Designing a minibinder against ribosomal RNA large subunit methyltransferase H

The target is ribosomal RNA large subunit methyltransferase H from Helicobacter acinonychis.

Target sequence: MRCVVYSIAKSSPLELVKIYQKQCKQFGCELELVDLFPKNIANAQKISKELAQKSYSLAFEPYLNPKAINIALHPKAERGDSFAFSKMLENYLNINFFIAGAYGFEEKFLKDCQAWSLSEMTFSHEVAKIVLCEQIYRALSIIFRHPYHK

Starting minibinder: GEERKRAALDVAREMLQDVEDNPSRYSSEEARQARYEELREELREELPEYYGIPAEEFDEAFQ

Co-folded model of the target and the binder:
């Protein structure tokens, strides 16, 4: 199993990411965080919501995988508990998460993804990454600690 | 205003340049060219609506 978190960000909190990477690897999952912040994103964010959203789509598009589940984290999307989240992931070998910048996703890009919400509450971008890593670890614990029994 | 219009065109150029400069992100040269033209047309349609940039002004900026 491979899980990649693509985010519009300059960096991630490396210490916490390493902890979650180790924890996920114990369940046979390679967890990777990929931070994307090309020049066109930096400049688009200074101008408008619409250009910013399009710049995020342009950065994410090469990483969309039709053989993976591609999940956009969107605050107004469907949400659930850790069991619901685990059910969404359990049948995929390749899992991609996308975290947009401050202006959110372009609607065109959302149509190519499964949308999910971590919470009704608003998180900072850094906190959202940490919350996601924790929820991925908990979902893996549910998937791999509760095998089918016959 | 006029300064915002110029900045929007500059960002549009940067986005199109990003497609041109990164051929490895596309399965073929044909796919890269198709994405470039799709993006150019999307920007051409959206910039007049949001920034008051006429299609003629856009076309002149990108030849």
């Amino acid at each position: 199993m491979r899980c990649v978190v693509y985010s519009i960000a300059k960096s991630s909190p490396l210490e916490l990411v390493k902890i979650y990477q180790k924890q996920c690897k114990q369940f046979g999952c390679e967890l990777e965080l990929v931070d994307l912040f090309p020049k066109n994103i930096a400049n688009a964010q200074k101008i408008s919501k619409e250009l910013a959203q399009k710049s995020y789509s342009l950065a994410f598009e090469p990483y969309l995988n039709p053989k993976a589940i591609n999940i956009a984290l969107h605050p107004k999307a469907e949400r659930g508990d850790s069991f619901a989240f685990s059910k969404m992931l359990e049948n995929y070998l390749n899992i991609n998460f996308f975290i947009a910048g401050a202006y959110g996703f372009e609607e065109k890009f959302l149509k190519d993804c499964q949308a999910w919400s971590l919470s009704e509450m608003t998180f900072s971008h850094e906190v959202a990454k940490i919350v996601l890593c924790e929820q991925i670890y908990r979902a893996l614990s549910i998937i791999f600690r509760h095998p089918y029994h016959k | 205003g006029e300064e915002r219009k110029r900045a929007a065109l500059d960002v549009a150029r940067e986005m199109l340049q990003d497609v041109e400069d990164n051929p490895s992100r596309y399965s073929s040269e044909e796919a890269r060219q198709a994405r470039y033209e799709e993006l150019r047309e999307e920007l051409r349609e959206e910039l007049p609506e949001y920034y008051g940039i006429p299609a003629e002004e856009f076309d002149e900026a990108f030849q």

Every structure and every change in binding described here is a computational prediction, unconfirmed by measurement.

1. In silico, D18Y+R25W should raise affinity for the target. The binder's Asp18, in helix 1, only grazes the target, whereas Tyr18 packs against target Pro38 and Leu58. In the binder's loop, Trp25 takes over from arginine on target Pro62. Both rings plausibly suit these nonpolar patches, though either could account for the gain. This variant becomes the reference, the design to beat.

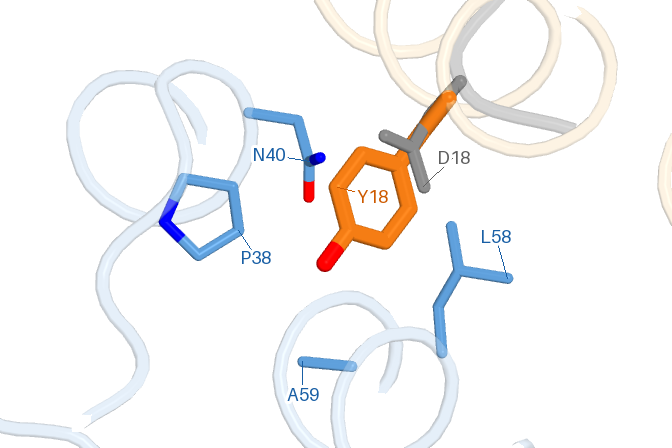
D18Y beside target Pro38, Asn40, Leu58 and Ala59, with the old side chain in gray, the new in orange and target residues in blue. In every panel, a dashed line is a polar contact in that particular model; only those that persist from model to model count as bonds in the text.

2. A8L+E14D+Y51M is predicted to be strongly affinity-reducing. No reliable complex emerges, so the cause is unclear. The substitutions enlarge a marginal alanine, shorten the glutamate that pairs with target Lys39 and Asn43, and remove the hydroxyl available to target Ser48.

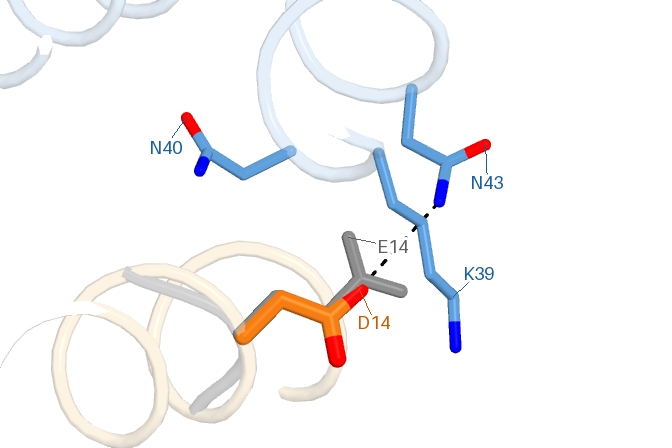
E14D with target Lys39, Asn40 and Asn43.

3. Y51H is judged better than the reference in predicted binding. On binder helix 2, histidine keeps tyrosine's hydrogen bond to target Ser48 and its packing on Leu51, while giving up packing on Ile47 and Ser48. A smaller polar ring may fit more comfortably here. His51 is carried forward.

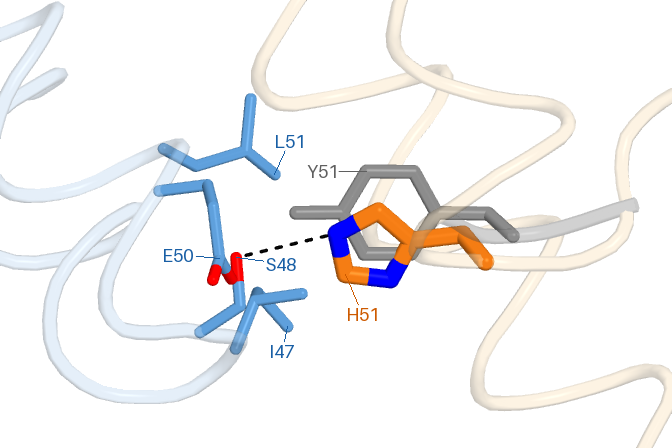
Y51H with target Ile47, Ser48, Glu50 and Leu51.

4. W25M produces looser modelled binding than the reference. Methionine still touches target Pro62 and also reaches Tyr63, so an extra neighbor is no guarantee of improvement. A flat ring may sit against proline better than a flexible chain does. Trp25 stays.

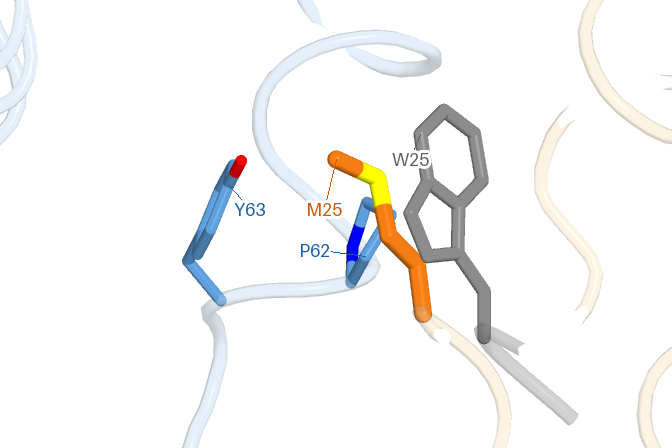
W25M with target Pro62 and Tyr63.

5. In silico, A8P+V11W+M15F should sharply lower affinity. The binder's Val11 and Met15 normally nestle among target residues including Asn43, Ala44, Leu51 and Leu58, but this variant has no dependable placement. Large rings could crowd that surface, and proline could disrupt helix 1.

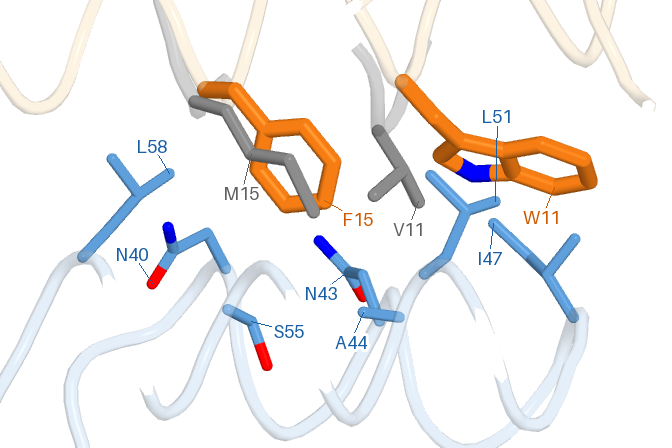
V11W and M15F with target Asn40, Asn43, Ala44, Ile47, Leu51, Ser55 and Leu58.

6. M15S is a strongly affinity-reducing change in the model. The binder's Met15 spans target Asn40, Leu51, Lys54, Ser55 and Leu58, while serine just brushes Leu58. Nearby binder Glu14 also loses packing. This lone substitution suggests that a long hydrophobic side chain here anchors the interface.

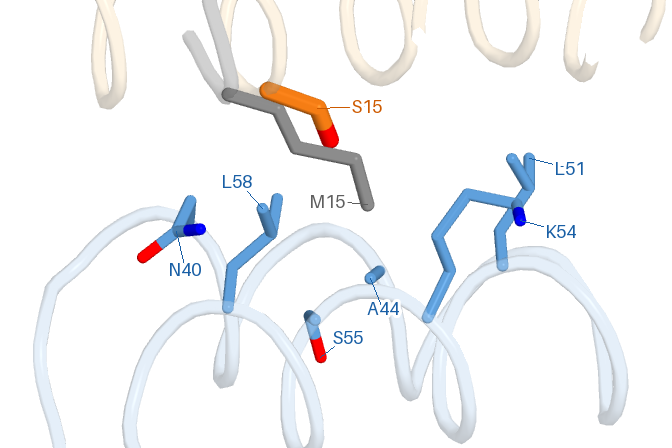
M15S with target Asn40, Ala44, Leu51, Lys54, Ser55 and Leu58.

7. Against the reference, predicted binding for E14R+L43I is judged worse. The binder moves, putting its Arg14 on target Val127 and its Ile43 on target Leu16 and Ile19. Replacing the glutamate beside target Lys39 with a positive charge may disfavor the original site, though losing leucine's packing on target Lys54 could also matter.

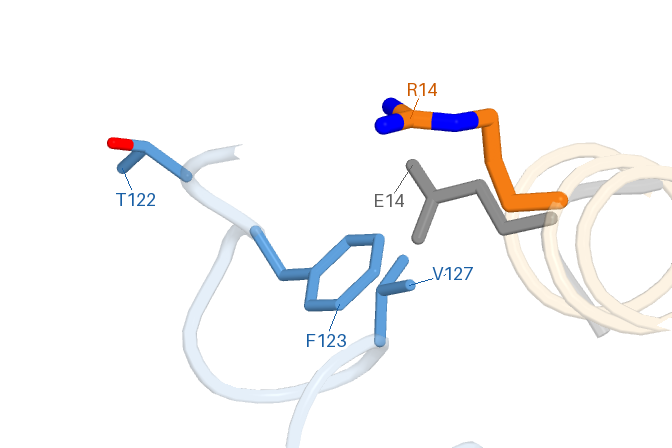
E14R with target Thr122, Phe123 and Val127, the reference binder laid onto the variant's pose.

8. A8G+E14D+E42L produces much looser predicted binding. The binder again relocates, with its Leu42 on target Ile19 and Gln23. Gone are Glu42's salt bridges to target Lys54 and Lys108 and Glu14's hydrogen bond to target Asn43. Glycine may also weaken helix 1, but these effects cannot be separated.

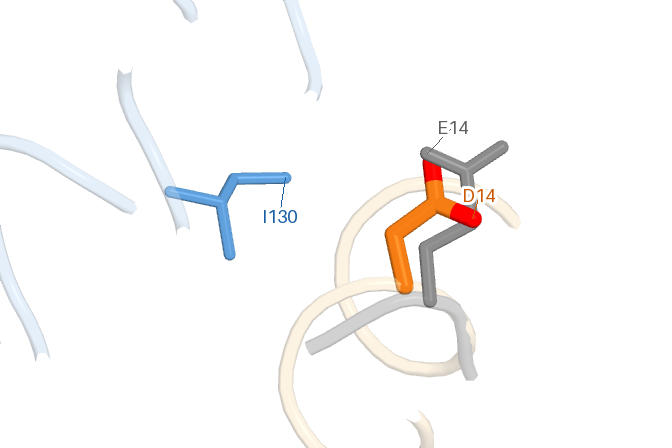
E14D with target Ile130, the reference binder laid onto the variant's pose.

9. In silico, W25H+E46I+F62M should raise affinity. The binder's Glu46 forms a salt bridge with target Lys54 but lies near the like-charged target Glu106. Isoleucine removes that possible repulsion and packs on the lysine instead, which may explain the gain. His25 keeps a ring on target Pro62, and binder position 62, in helix 3, makes no lasting contact either way. All three enter the reference.

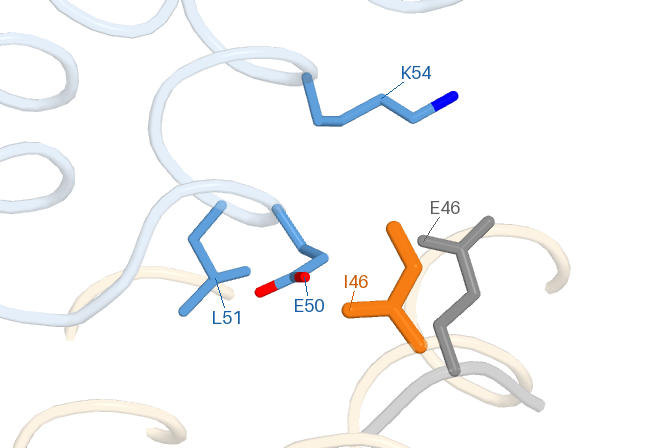
E46I with target Glu50, Leu51 and Lys54.

10. R4L+E14Y+E38L is predicted to be heavily affinity-reducing. The binder's Leu4 and Tyr14 still pack on the target, but the hydrogen bonds to the target's Ile47 backbone and Asn43 disappear. So does the salt bridge from binder Glu38 to target Lys108. Packing apparently cannot replace this set of polar contacts.

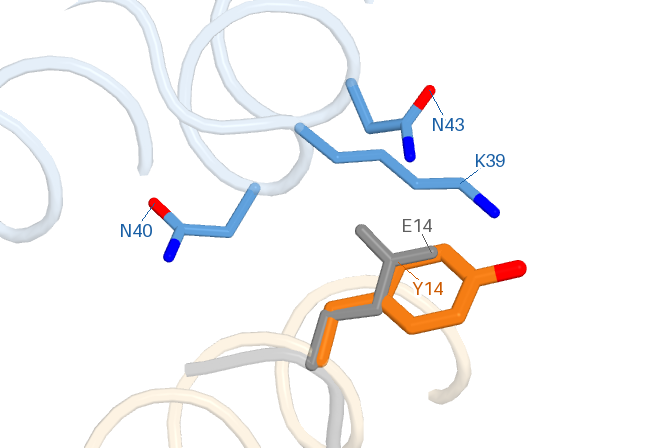
E14Y with target Lys39, Asn40 and Asn43.

11. R4E+E20V+P48E is judged better than the reference in computed binding. None of the new residues holds a steady contact, and the binder loses Arg4's hydrogen bond to the target's Ile47 backbone, so contacts do not explain the result. Removing a proline from helix 2 might help the fold. This becomes the reference.

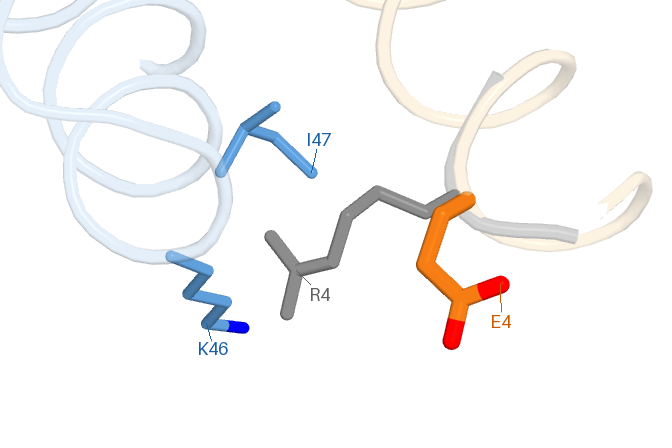
R4E with target Lys46 and Ile47.

12. Y18H+L39M+I46E produces far looser modelled binding. All three positions change partners: His18 meets target Ile47, Met39 meets target Asn43, and Glu46 hydrogen-bonds to target Lys39 and Asn40. The binder appears to shift, perhaps because it loses hydrophobic packing around target Leu51, Lys54 and Leu58.

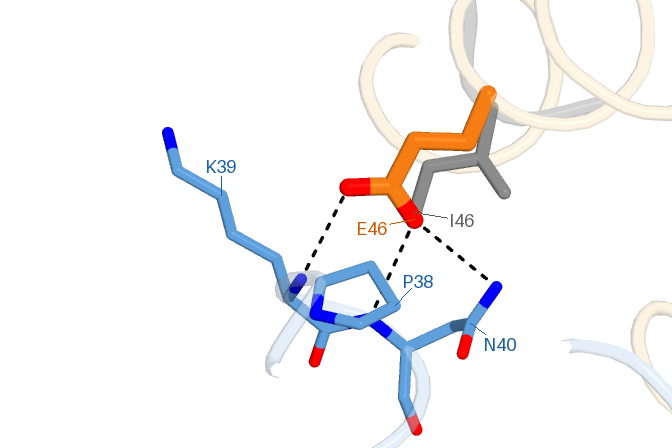
I46E with target Pro38, Lys39 and Asn40, the reference binder laid onto the variant's pose.

13. In silico, L39I+I46Q+Y50L should lower affinity. The binder's Leu39 packs on target Lys54 and Leu58, but isoleucine scarcely reaches Leu58. Gln46 leaves target Leu51 and Lys54 for Glu50, which Leu50 touches as tyrosine did. Binder His51 also loses its hydrogen bond. Poorer packing along helix 2 is a likely cause.

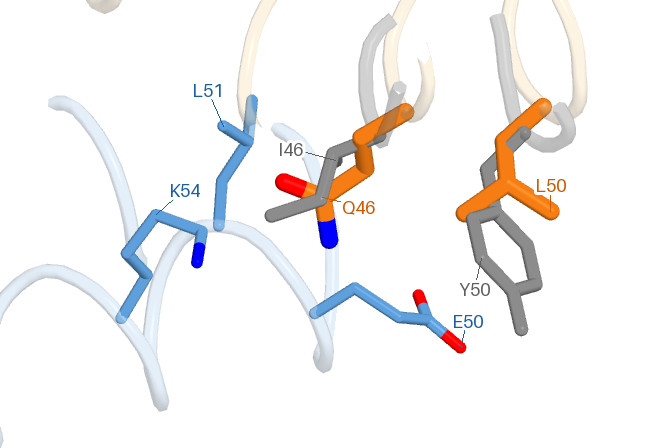
I46Q and Y50L with target Glu50, Leu51 and Lys54.

14. V19P is an affinity-reducing change in the prediction. The binder's Val19 has only a faint contact with target Leu58, and proline has none. Proline probably distorts helix 1, which would explain why neighboring Tyr18 lets go of target Pro38.

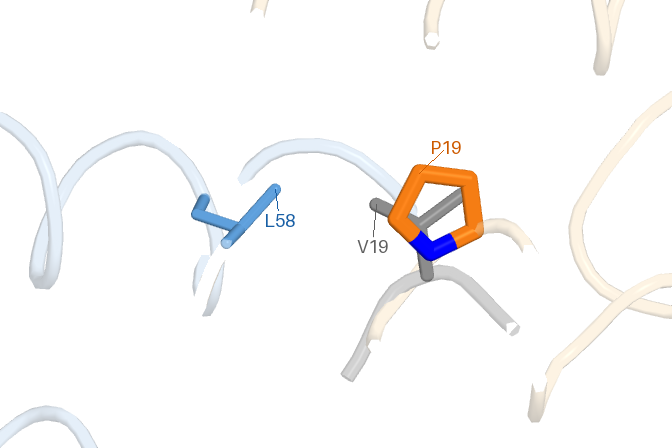
V19P with target Leu58.

15. Predicted binding for E38I is judged roughly equivalent to the reference. The binder's Glu38 forms a salt bridge with target Lys108, while isoleucine makes no steady contact. That bridge seems dispensable, possibly because binder Glu42 pairs with the same lysine. The reference stands.

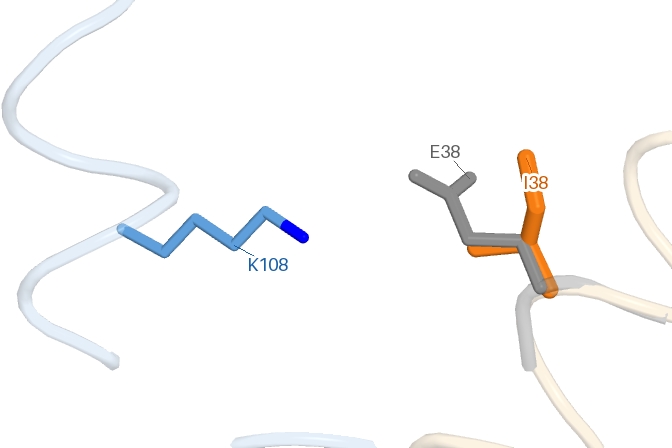
E38I with target Lys108.

16. E38V+L43N produces about equivalent modelled binding. The bridge from binder position 38 to target Lys108 is again lost at little apparent cost. At binder position 43, leucine and asparagine both merely skim target Leu51 and Lys54, which may explain the tolerance. Neither substitution is kept.

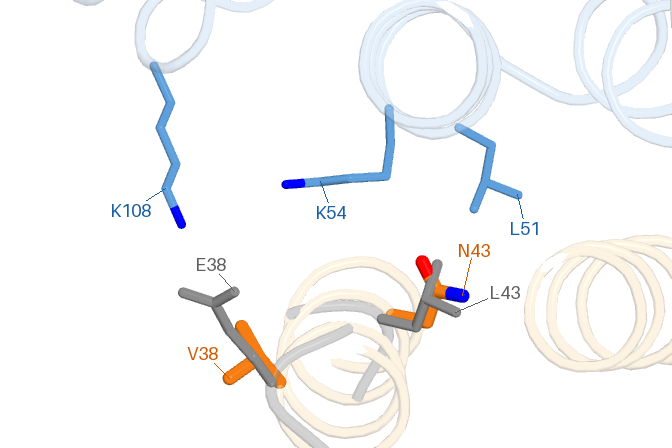
E38V and L43N with target Leu51, Lys54 and Lys108.

17. In silico, E4R+Y18D should leave affinity about the same. Both restore starting residues: Arg4 regains its hydrogen bond to the target's Ile47 backbone, while Asp18 touches target Leu58 but not Pro38. The effects may cancel, or both may be small, so Tyr18 does not look essential. The reference is unchanged.

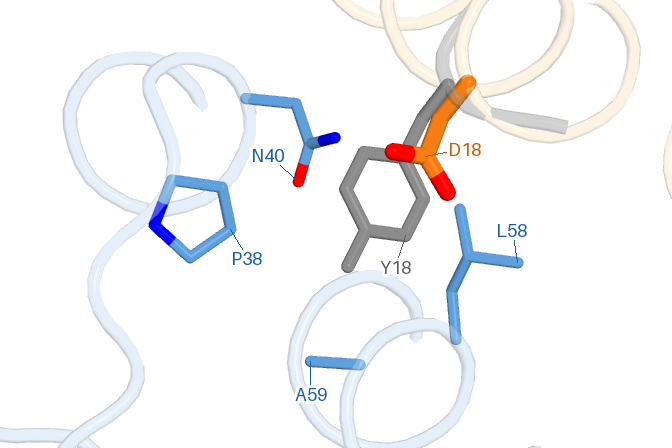
Y18D with target Pro38, Asn40, Leu58 and Ala59.

18. A8L+Y18K+L43E is predicted to be severely affinity-reducing. It yields no trustworthy complex to inspect. Charged residues now face target Leu58 and Leu51, and leucine may crowd the space beside target Ile47. Every variant altering binder Ala8 fares very poorly, but none changes it alone.

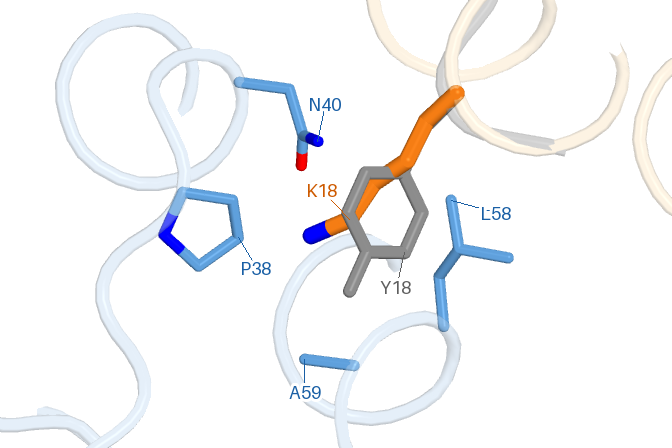
Y18K with target Pro38, Asn40, Leu58 and Ala59, the variant laid onto the reference pose.

19. Against the reference, computed binding for E14A+R35N+L47I is judged worse. Ala14 is too short to keep glutamate's contacts with target Lys39 and Asn43. Asn35 loses arginine's salt bridge to target Glu61, along with a possible repulsion from target Lys54. Ile47 packs on target Leu51 as leucine did, so the lost polar contacts are the likelier cause.

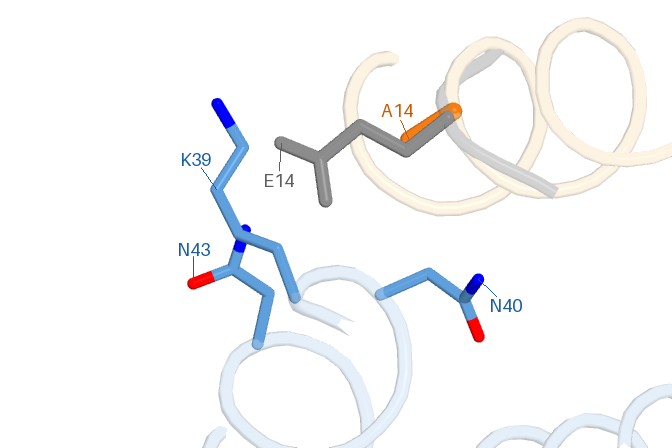
E14A with target Lys39, Asn40 and Asn43.

The best design is variant 11, predicted to bind far better than the start through a confidently modelled interface. It carries R4E+D18Y+E20V+R25H+E46I+P48E+Y51H+F62M.

Final sequence: GEEEKRAALDVAREMLQYVVDNPSHYSSEEARQARYEELREELREILEEYHGIPAEEFDEAMQ

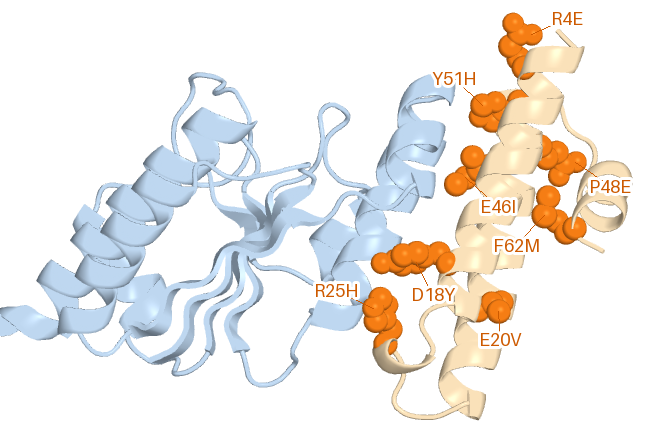
The final complex, with the target in pale blue, the binder in pale orange and side chains that differ from the start as orange spheres.

The predictions favor a binder that covers target Leu51, Leu58 and the hydrocarbon stretch of Lys54 with aliphatic side chains. Binder Met15 has the clearest support, joined by Leu39, Ile46 and Leu47, while Val11 rests on target Asn43 and Ala44. Rings suit the edges: histidine at binder position 51 for target Ser48, histidine or tryptophan at 25 for target Pro62, and, less certainly, tyrosine at 18 for target Pro38.

Around that core, the favored designs keep binder Glu14 for target Lys39 and Asn43, Glu42 for target Lys54 and Lys108, and Arg35 for target Glu61, although none is tested alone. Binder position 38 is forgiving. The predictions argue against a small polar residue at binder position 15 and against proline within helix 1. On evidence from combined substitutions only, they also discourage replacing Ala8 or Glu14, putting bulky rings at 11 and 15, or making 46 polar.